# Tuning a nanobody against a Streptomyces cupin protein

The target is a cupin domain-containing protein from Streptomyces, or possibly one domain of it: MTDHDAHDAPPVESAARTESPHTSLGTLIQEHLRRAASSPAGLSIAALPTGQLGLLTQHLVALRAGASLPDHENPGDATVLVLRGKVEVRTGTDFWTGTTGELLVVPPARHSLEAVEEAAVLLSVVKAR

The starting binder is a nanobody of 118 residues: EVQLVESGGGLVQPGGSLRLSCAASDYTFSDYSMGWYRQAPGKGREFVAAINYRGVTNYADSVKGRFTISRDNSKNTVYLQMNSLRAEDTAVYYCAAEHEYRIGEIYWGQGTQVTVSS

Predicted structure:
């Protein structure tokens, strides 16, 4: 892959001020929950720094209670780690509910994610190839 | 860029009703999540209600059961039906729009005044 992120649809809340190899998710979670609360979609999404090869993408997704990410398919392996609150992931008629600290390995089929209560998740995707 | 125009505000007695409308200028209106927000004098803007592009609604606790958000994609319009109005509902009400593929880019209307007074 020769570009950075071919599926960079979400708005980016820059972490360009960090000078170190780490990112503080606690501060970002609070800020993005605040932004989600004032969003008509009930969402705030931040791309996080990852490795130099651009194969791994990670997004912090904050959701107001009842907000959802639309149905989509992942271009490769994907996981959802619940950082705060409670979410539901649906694939067709099947669903899984997760709370803080729980990790879901997402199948490649179309799925959606809904916040059962105010929530934040880490979405990780490794593109095939 | 979408333009939003609110209407339907006014003066109403406690217990009364008003219906707000927000007309959008963008023919891709069905791709937008829409929301209503309000700002009382001396206070910050607060969330009232939202309806996403798929029709799923959310409400602030303070308005649940009294307010109903709806949309008519054929008219590029979102509505807020406000029943059982109270003095604390007095505020400027703003329509907001956010495209499903551009989360974080929020467009705002000019606002419409709602005053609930005896």

The site combines a helical turn ending at target Ser38, a loop from Ser39 to Ala41, a strand bearing Leu43 and Ile45, the stretch from Arg64 to Asp71, and Glu114 on another strand. At the start, binder Ser33, Tyr37, Ala50, Glu98 and Ile106 surround target Pro40. Numbering runs sequentially along each chain and follows no antibody scheme.

All structures and binding effects here are computed, not measured, and reflect how a structure prediction model judges the interface. Each step mutates the incumbent, the best design so far, and is compared with it.

## Step 1: Tyr53His + Asn58Thr

Both binder positions lie in CDR2. Tyr53 grazes target Pro70, while Asn58 hydrogen-bonds to the backbone of target Ala65. What happens with histidine and threonine in their places?

Prediction: The pair outperforms the start in silico and becomes the incumbent. His53 only brushes target Ser68, but Thr58 rests against target Arg64 and hydrogen-bonds to it. Elsewhere, binder Glu98 loses a hydrogen bond to target Ser39. The new hold on Arg64 may explain the gain, though this step alone cannot separate the mutations.

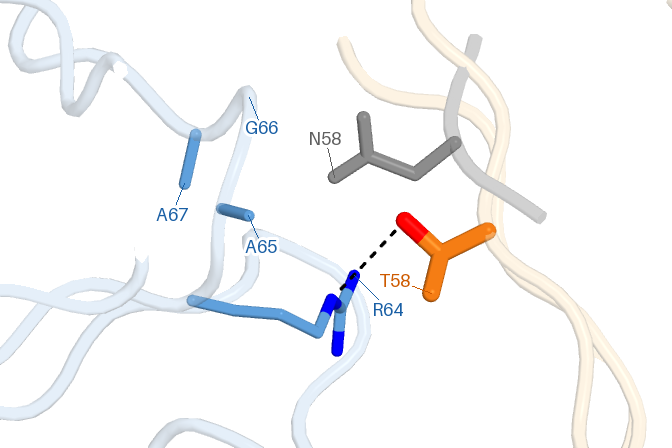
Asn58Thr beside target Arg64 to Ala67, with the old side chain gray, the new one orange and target residues blue. These views use one predicted model apiece and draw its polar contacts as dashes; the text follows the consensus of the predictions, so the two can differ.

## Step 2: Arg54Tyr

Binder Arg54, in CDR2, hydrogen-bonds to target Ser68 and forms a salt bridge with target Glu114. How does tyrosine fare here?

Prediction: The variant ranks far lower, and the model cannot place it reliably. Tyrosine can donate a hydrogen bond, but it lacks the positive charge that probably matters opposite Glu114.

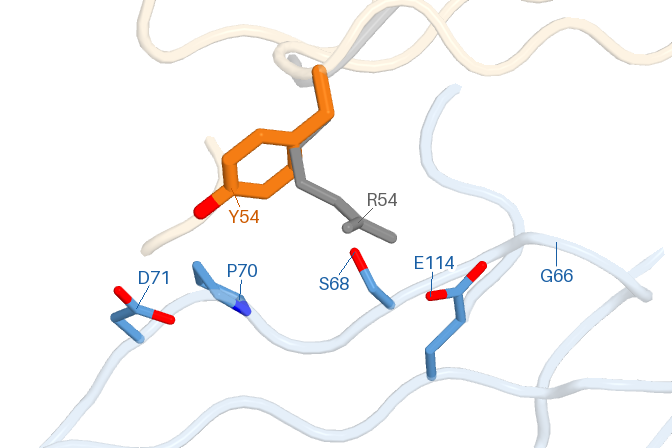
Arg54Tyr, overlaid on the incumbent's pose, near target Ser68, Pro70 and Glu114.

## Step 3: Arg54Leu

What if leucine replaces the same arginine, the partner of target Ser68 and Glu114?

Prediction: This is a much poorer predicted binder, with no dependable binding mode. A hydrocarbon side chain offers neither charge nor hydrogen bonds, which likely suits this polar patch badly.

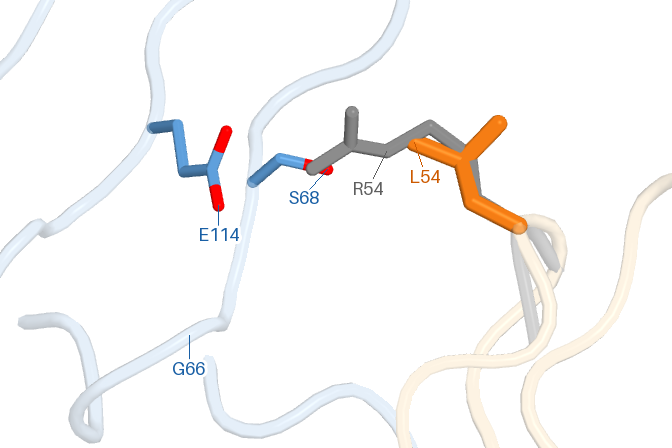
Arg54Leu, overlaid on the incumbent's pose, near target Gly66, Ser68 and Glu114.

## Step 4: Ile103Pro

In CDR3, binder Ile103 lies against target Leu43 and Ile45, forming a small hydrophobic cluster. What does proline do to it?

Prediction: The mutation is predicted to be strongly deleterious. The binder shifts on the target, and Pro103 keeps only a faint contact with Ile45. Proline reaches less far and restricts the backbone, and either could loosen the cluster.

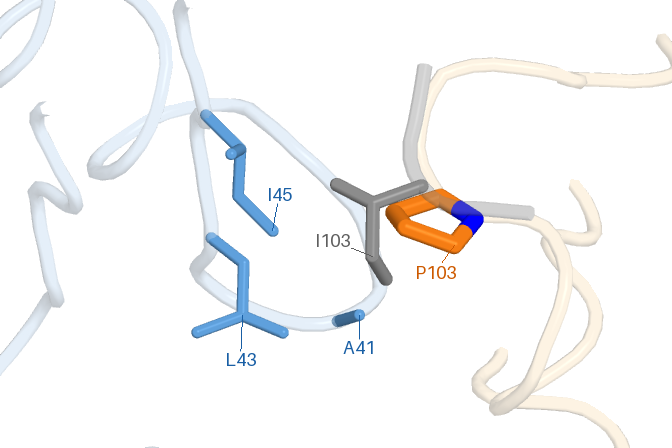
Ile103Pro with target Ala41, Leu43 and Ile45.

## Step 5: Arg54Asn

The incumbent's Arg54 still bonds to target Ser68 and Glu114. How does a small polar amide compare?

Prediction: It ranks far worse, and its placement is uncertain. Polarity alone seems insufficient, since asparagine is neutral and much shorter than arginine.

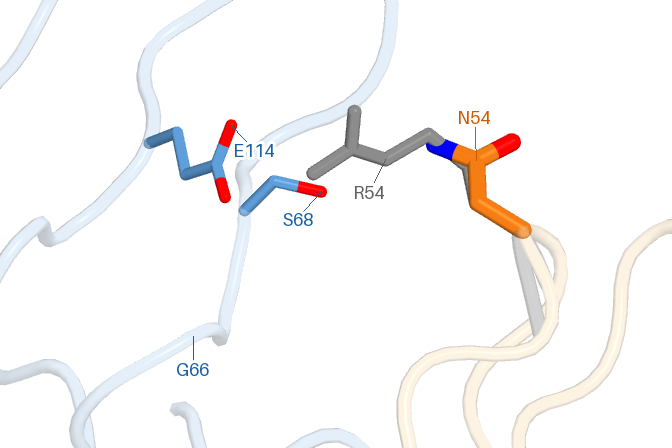
Arg54Asn, overlaid on the incumbent's pose, near target Gly66, Ser68 and Glu114.

## Step 6: Arg54Ile

What follows when branched isoleucine takes over from the arginine facing target Ser68 and Glu114?

Prediction: The design underperforms badly in silico and finds no convincing pose. The replacements tried here differ in shape and polarity, but all remove a long, positively charged side chain, which is the likely common cause.

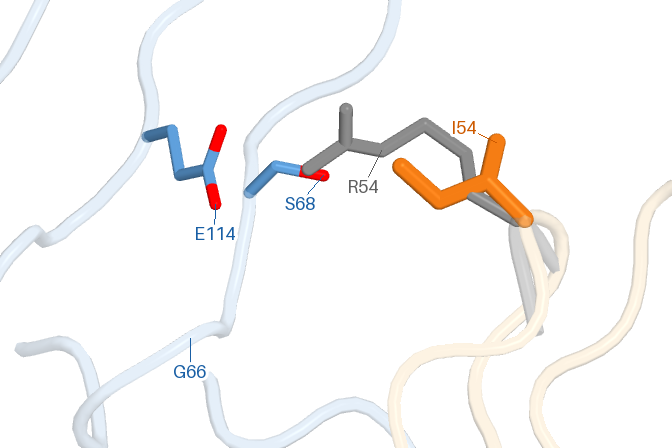
Arg54Ile, overlaid on the incumbent's pose, near target Gly66, Ser68 and Glu114.

## Step 7: Glu98Asn

Binder Glu98, in CDR3, leans on target Pro40 and hydrogen-bonds to the backbone of target Ala41. What is the effect of asparagine?

Prediction: The variant ranks much lower, with no trustworthy complex. Asparagine is uncharged and one carbon shorter, so it may be unable to reproduce the bond to Ala41.

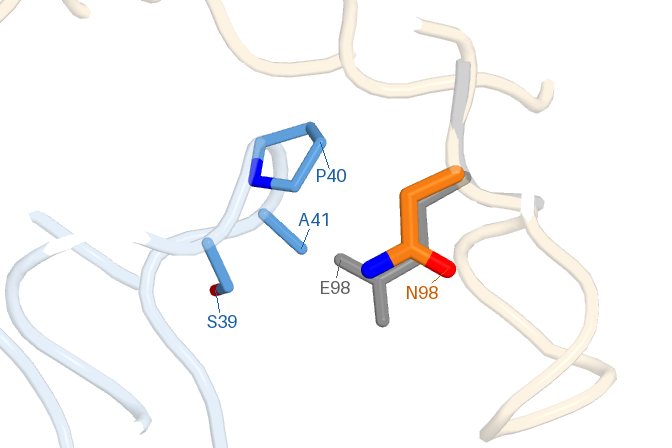
Glu98Asn, overlaid on the incumbent's pose, beside target Ser39, Pro40 and Ala41.

## Step 8: His53Tyr

Binder His53 makes only glancing contact with target Ser68. How does the original tyrosine do, now that Thr58 is present?

Prediction: It ranks higher and becomes the incumbent. Tyr53 hydrogen-bonds to both the side chain and the backbone of Ser68, plausibly thanks to its longer reach. This design differs from the start only by Asn58Thr, so that mutation is predicted to be beneficial by itself.

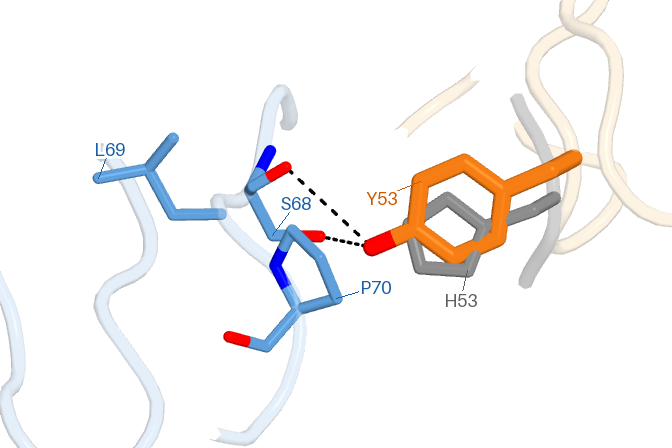
His53Tyr with target Ser68, Leu69 and Pro70.

## Step 9: Thr58Pro

Binder Thr58 both touches target Arg64 and hydrogen-bonds to it. Where does proline leave the design?

Prediction: The variant is a poorer predicted binder. Pro58 still sits against Arg64, but the hydrogen bond is gone. Threonine's hydroxyl therefore appears useful, although proline may also strain the backbone.

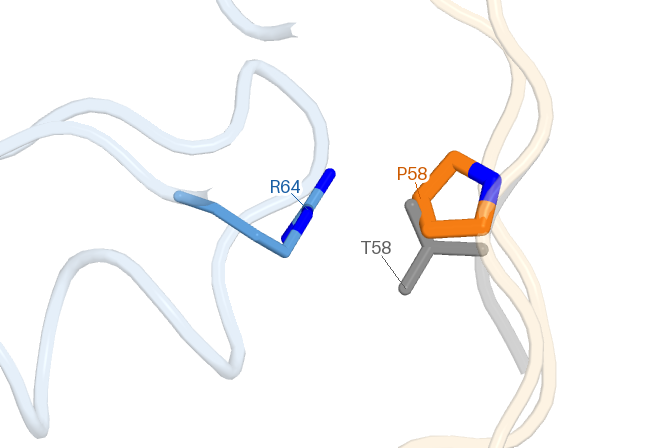
Thr58Pro with target Arg64.

## Step 10: Arg54Leu + Ile103Gly

In the current incumbent, binder Arg54 just skims target Ser68, and binder Ile103 nestles against target Leu43 and Ile45. What comes of changing both?

Prediction: The pair ranks far worse and cannot be docked with confidence. Glycine removes the side chain that meets the hydrophobic patch. However, Arg54Leu alone was already strongly deleterious in an earlier model, so glycine's share is unknown.

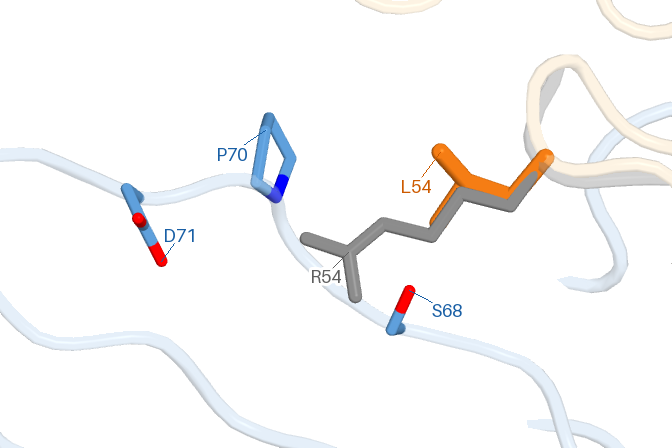
Arg54Leu, overlaid on the incumbent's pose, near target Ser68, Pro70 and Asp71.

## Step 11: Asn52Glu

Binder Asn52, in CDR2, lightly touches target Pro40, Ala41 and Gly66. How is glutamate received there?

Prediction: It is predicted to be highly deleterious, leaving the pose unresolved. Such light contacts do not explain the size of the drop. Perhaps a longer, charged side chain is hard to bury between these target segments.

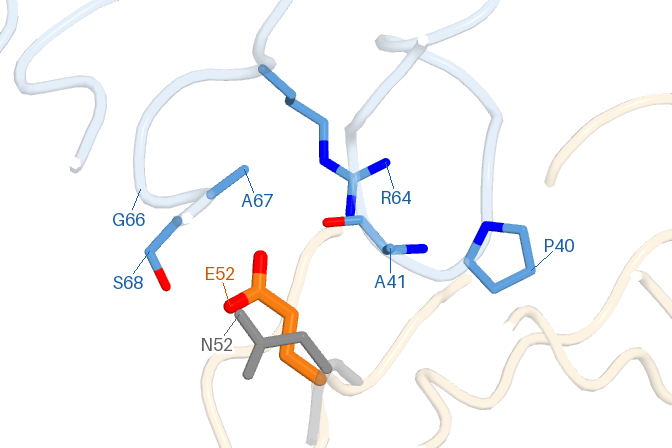
Asn52Glu, overlaid on the incumbent's pose, near target Pro40, Ala41, Arg64 and Gly66.

## Step 12: Gly35Gln + Ile51Val

Binder Gly35 in CDR1 and Ile51 in CDR2 each make marginal contact with target Pro40. What happens when the first grows and the second shrinks?

Prediction: The design ranks much lower, and the model settles on no reliable arrangement. Glutamine might crowd Pro40, or valine might alter the nanobody's own packing. Neither is tested alone.

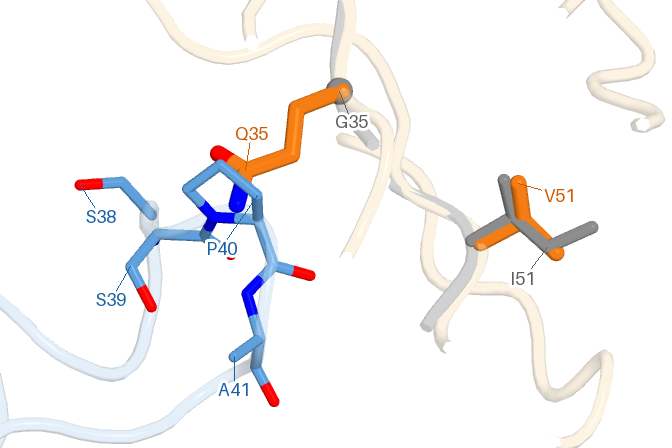
Gly35Gln + Ile51Val, overlaid on the incumbent's pose, near target Ser38 to Ala41.

## Step 13: Glu100Val

Binder Glu100, in CDR3, rests against target Pro70. How does valine compare?

Prediction: Valine outperforms glutamate in silico and joins the incumbent. It keeps the Pro70 contact, while binder Tyr53 gives up its bond to the Ser68 backbone. The contacts show no obvious gain, but a nonpolar side chain probably suits the proline ring better than a carboxylate, which is costly to shield from water.

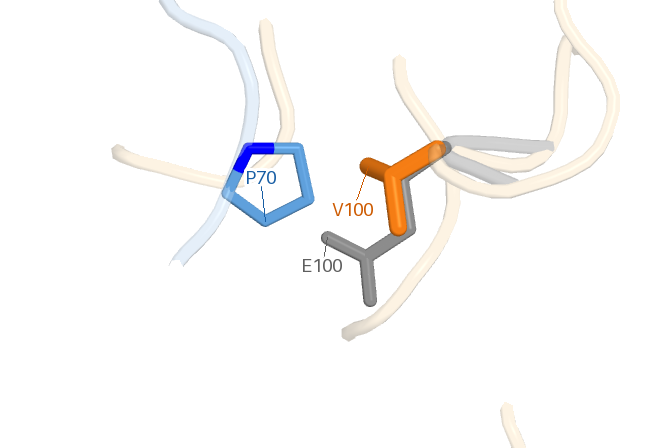
Glu100Val with target Pro70.

## Step 14: Ile106Pro

Binder Ile106, in CDR3, is among the side chains enclosing target Pro40. What does proline bring here?

Prediction: The variant underperforms by a wide margin, with no credible pose. Proline may cover Pro40 less well or distort the base of CDR3.

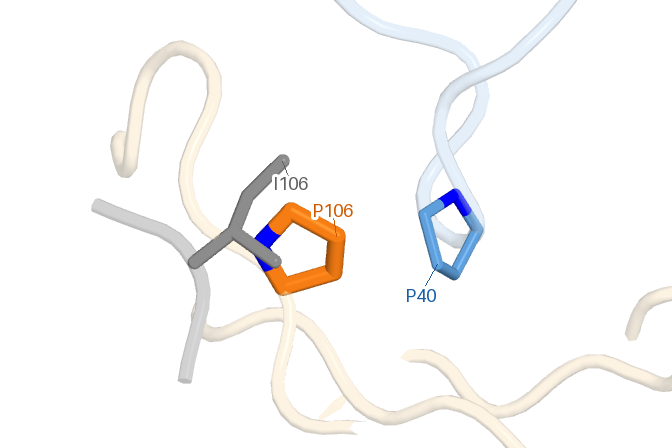
Ile106Pro with target Pro40.

## Step 15: Glu98Leu

Binder Glu98 still contacts target Pro40 and bonds to the target's Ala41 backbone. How does leucine fare?

Prediction: It ranks far worse, and its position on the target is uncertain. Leucine could touch Pro40, but its side chain cannot hydrogen-bond. Together with the asparagine result, this suggests a need for glutamate's reach and carboxylate.

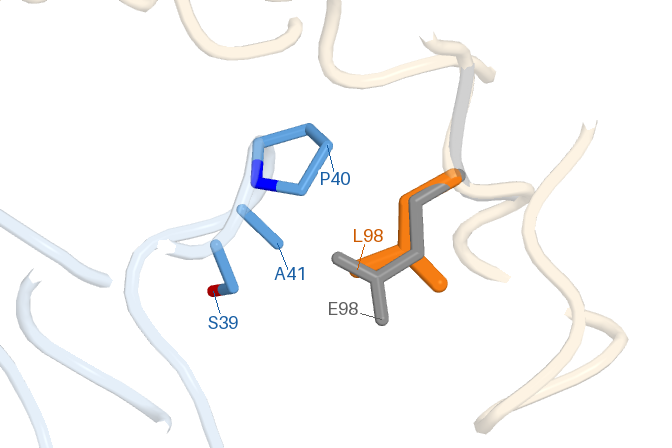
Glu98Leu, overlaid on the incumbent's pose, beside target Ser39, Pro40 and Ala41.

## The resulting design

The best design is the incumbent from step 13, carrying Asn58Thr + Glu100Val: EVQLVESGGGLVQPGGSLRLSCAASDYTFSDYSMGWYRQAPGKGREFVAAINYRGVTTYADSVKGRFTISRDNSKNTVYLQMNSLRAEDTAVYYCAAEHVYRIGEIYWGQGTQVTVSS

It ranks far higher than the start, and its interface is predicted with confidence.

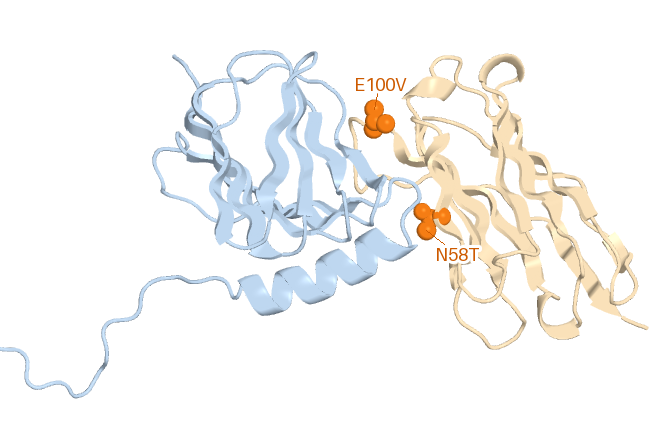
The whole final complex, with the target pale blue, the binder pale orange and side chains that differ from the start as orange spheres.

## What this target wants

The predictions favor a close enclosure of target Pro40 by binder Ser33, Tyr37, Ala50, Glu98 and Ile106. Glutamate is preferred at binder position 98, where it bonds to the target's Ala41 backbone.

They also favor nonpolar partners for nonpolar surfaces. Binder Ile103 covers target Leu43 and Ile45, while binder Val100 joins Tyr53 and Tyr101 against target Pro70.

In CDR2, the preferred polar partners are Tyr53 for target Ser68, Thr58 for target Arg64, and Arg54 for target Glu114, a salt bridge present in the final model though not in every incumbent.

The predictions argue against uncharged replacements for binder Arg54 or Glu98, glutamate at 52, and proline at 58, 103 or 106. Even residues that hardly touch the target, such as those beside Pro40, can be costly to change.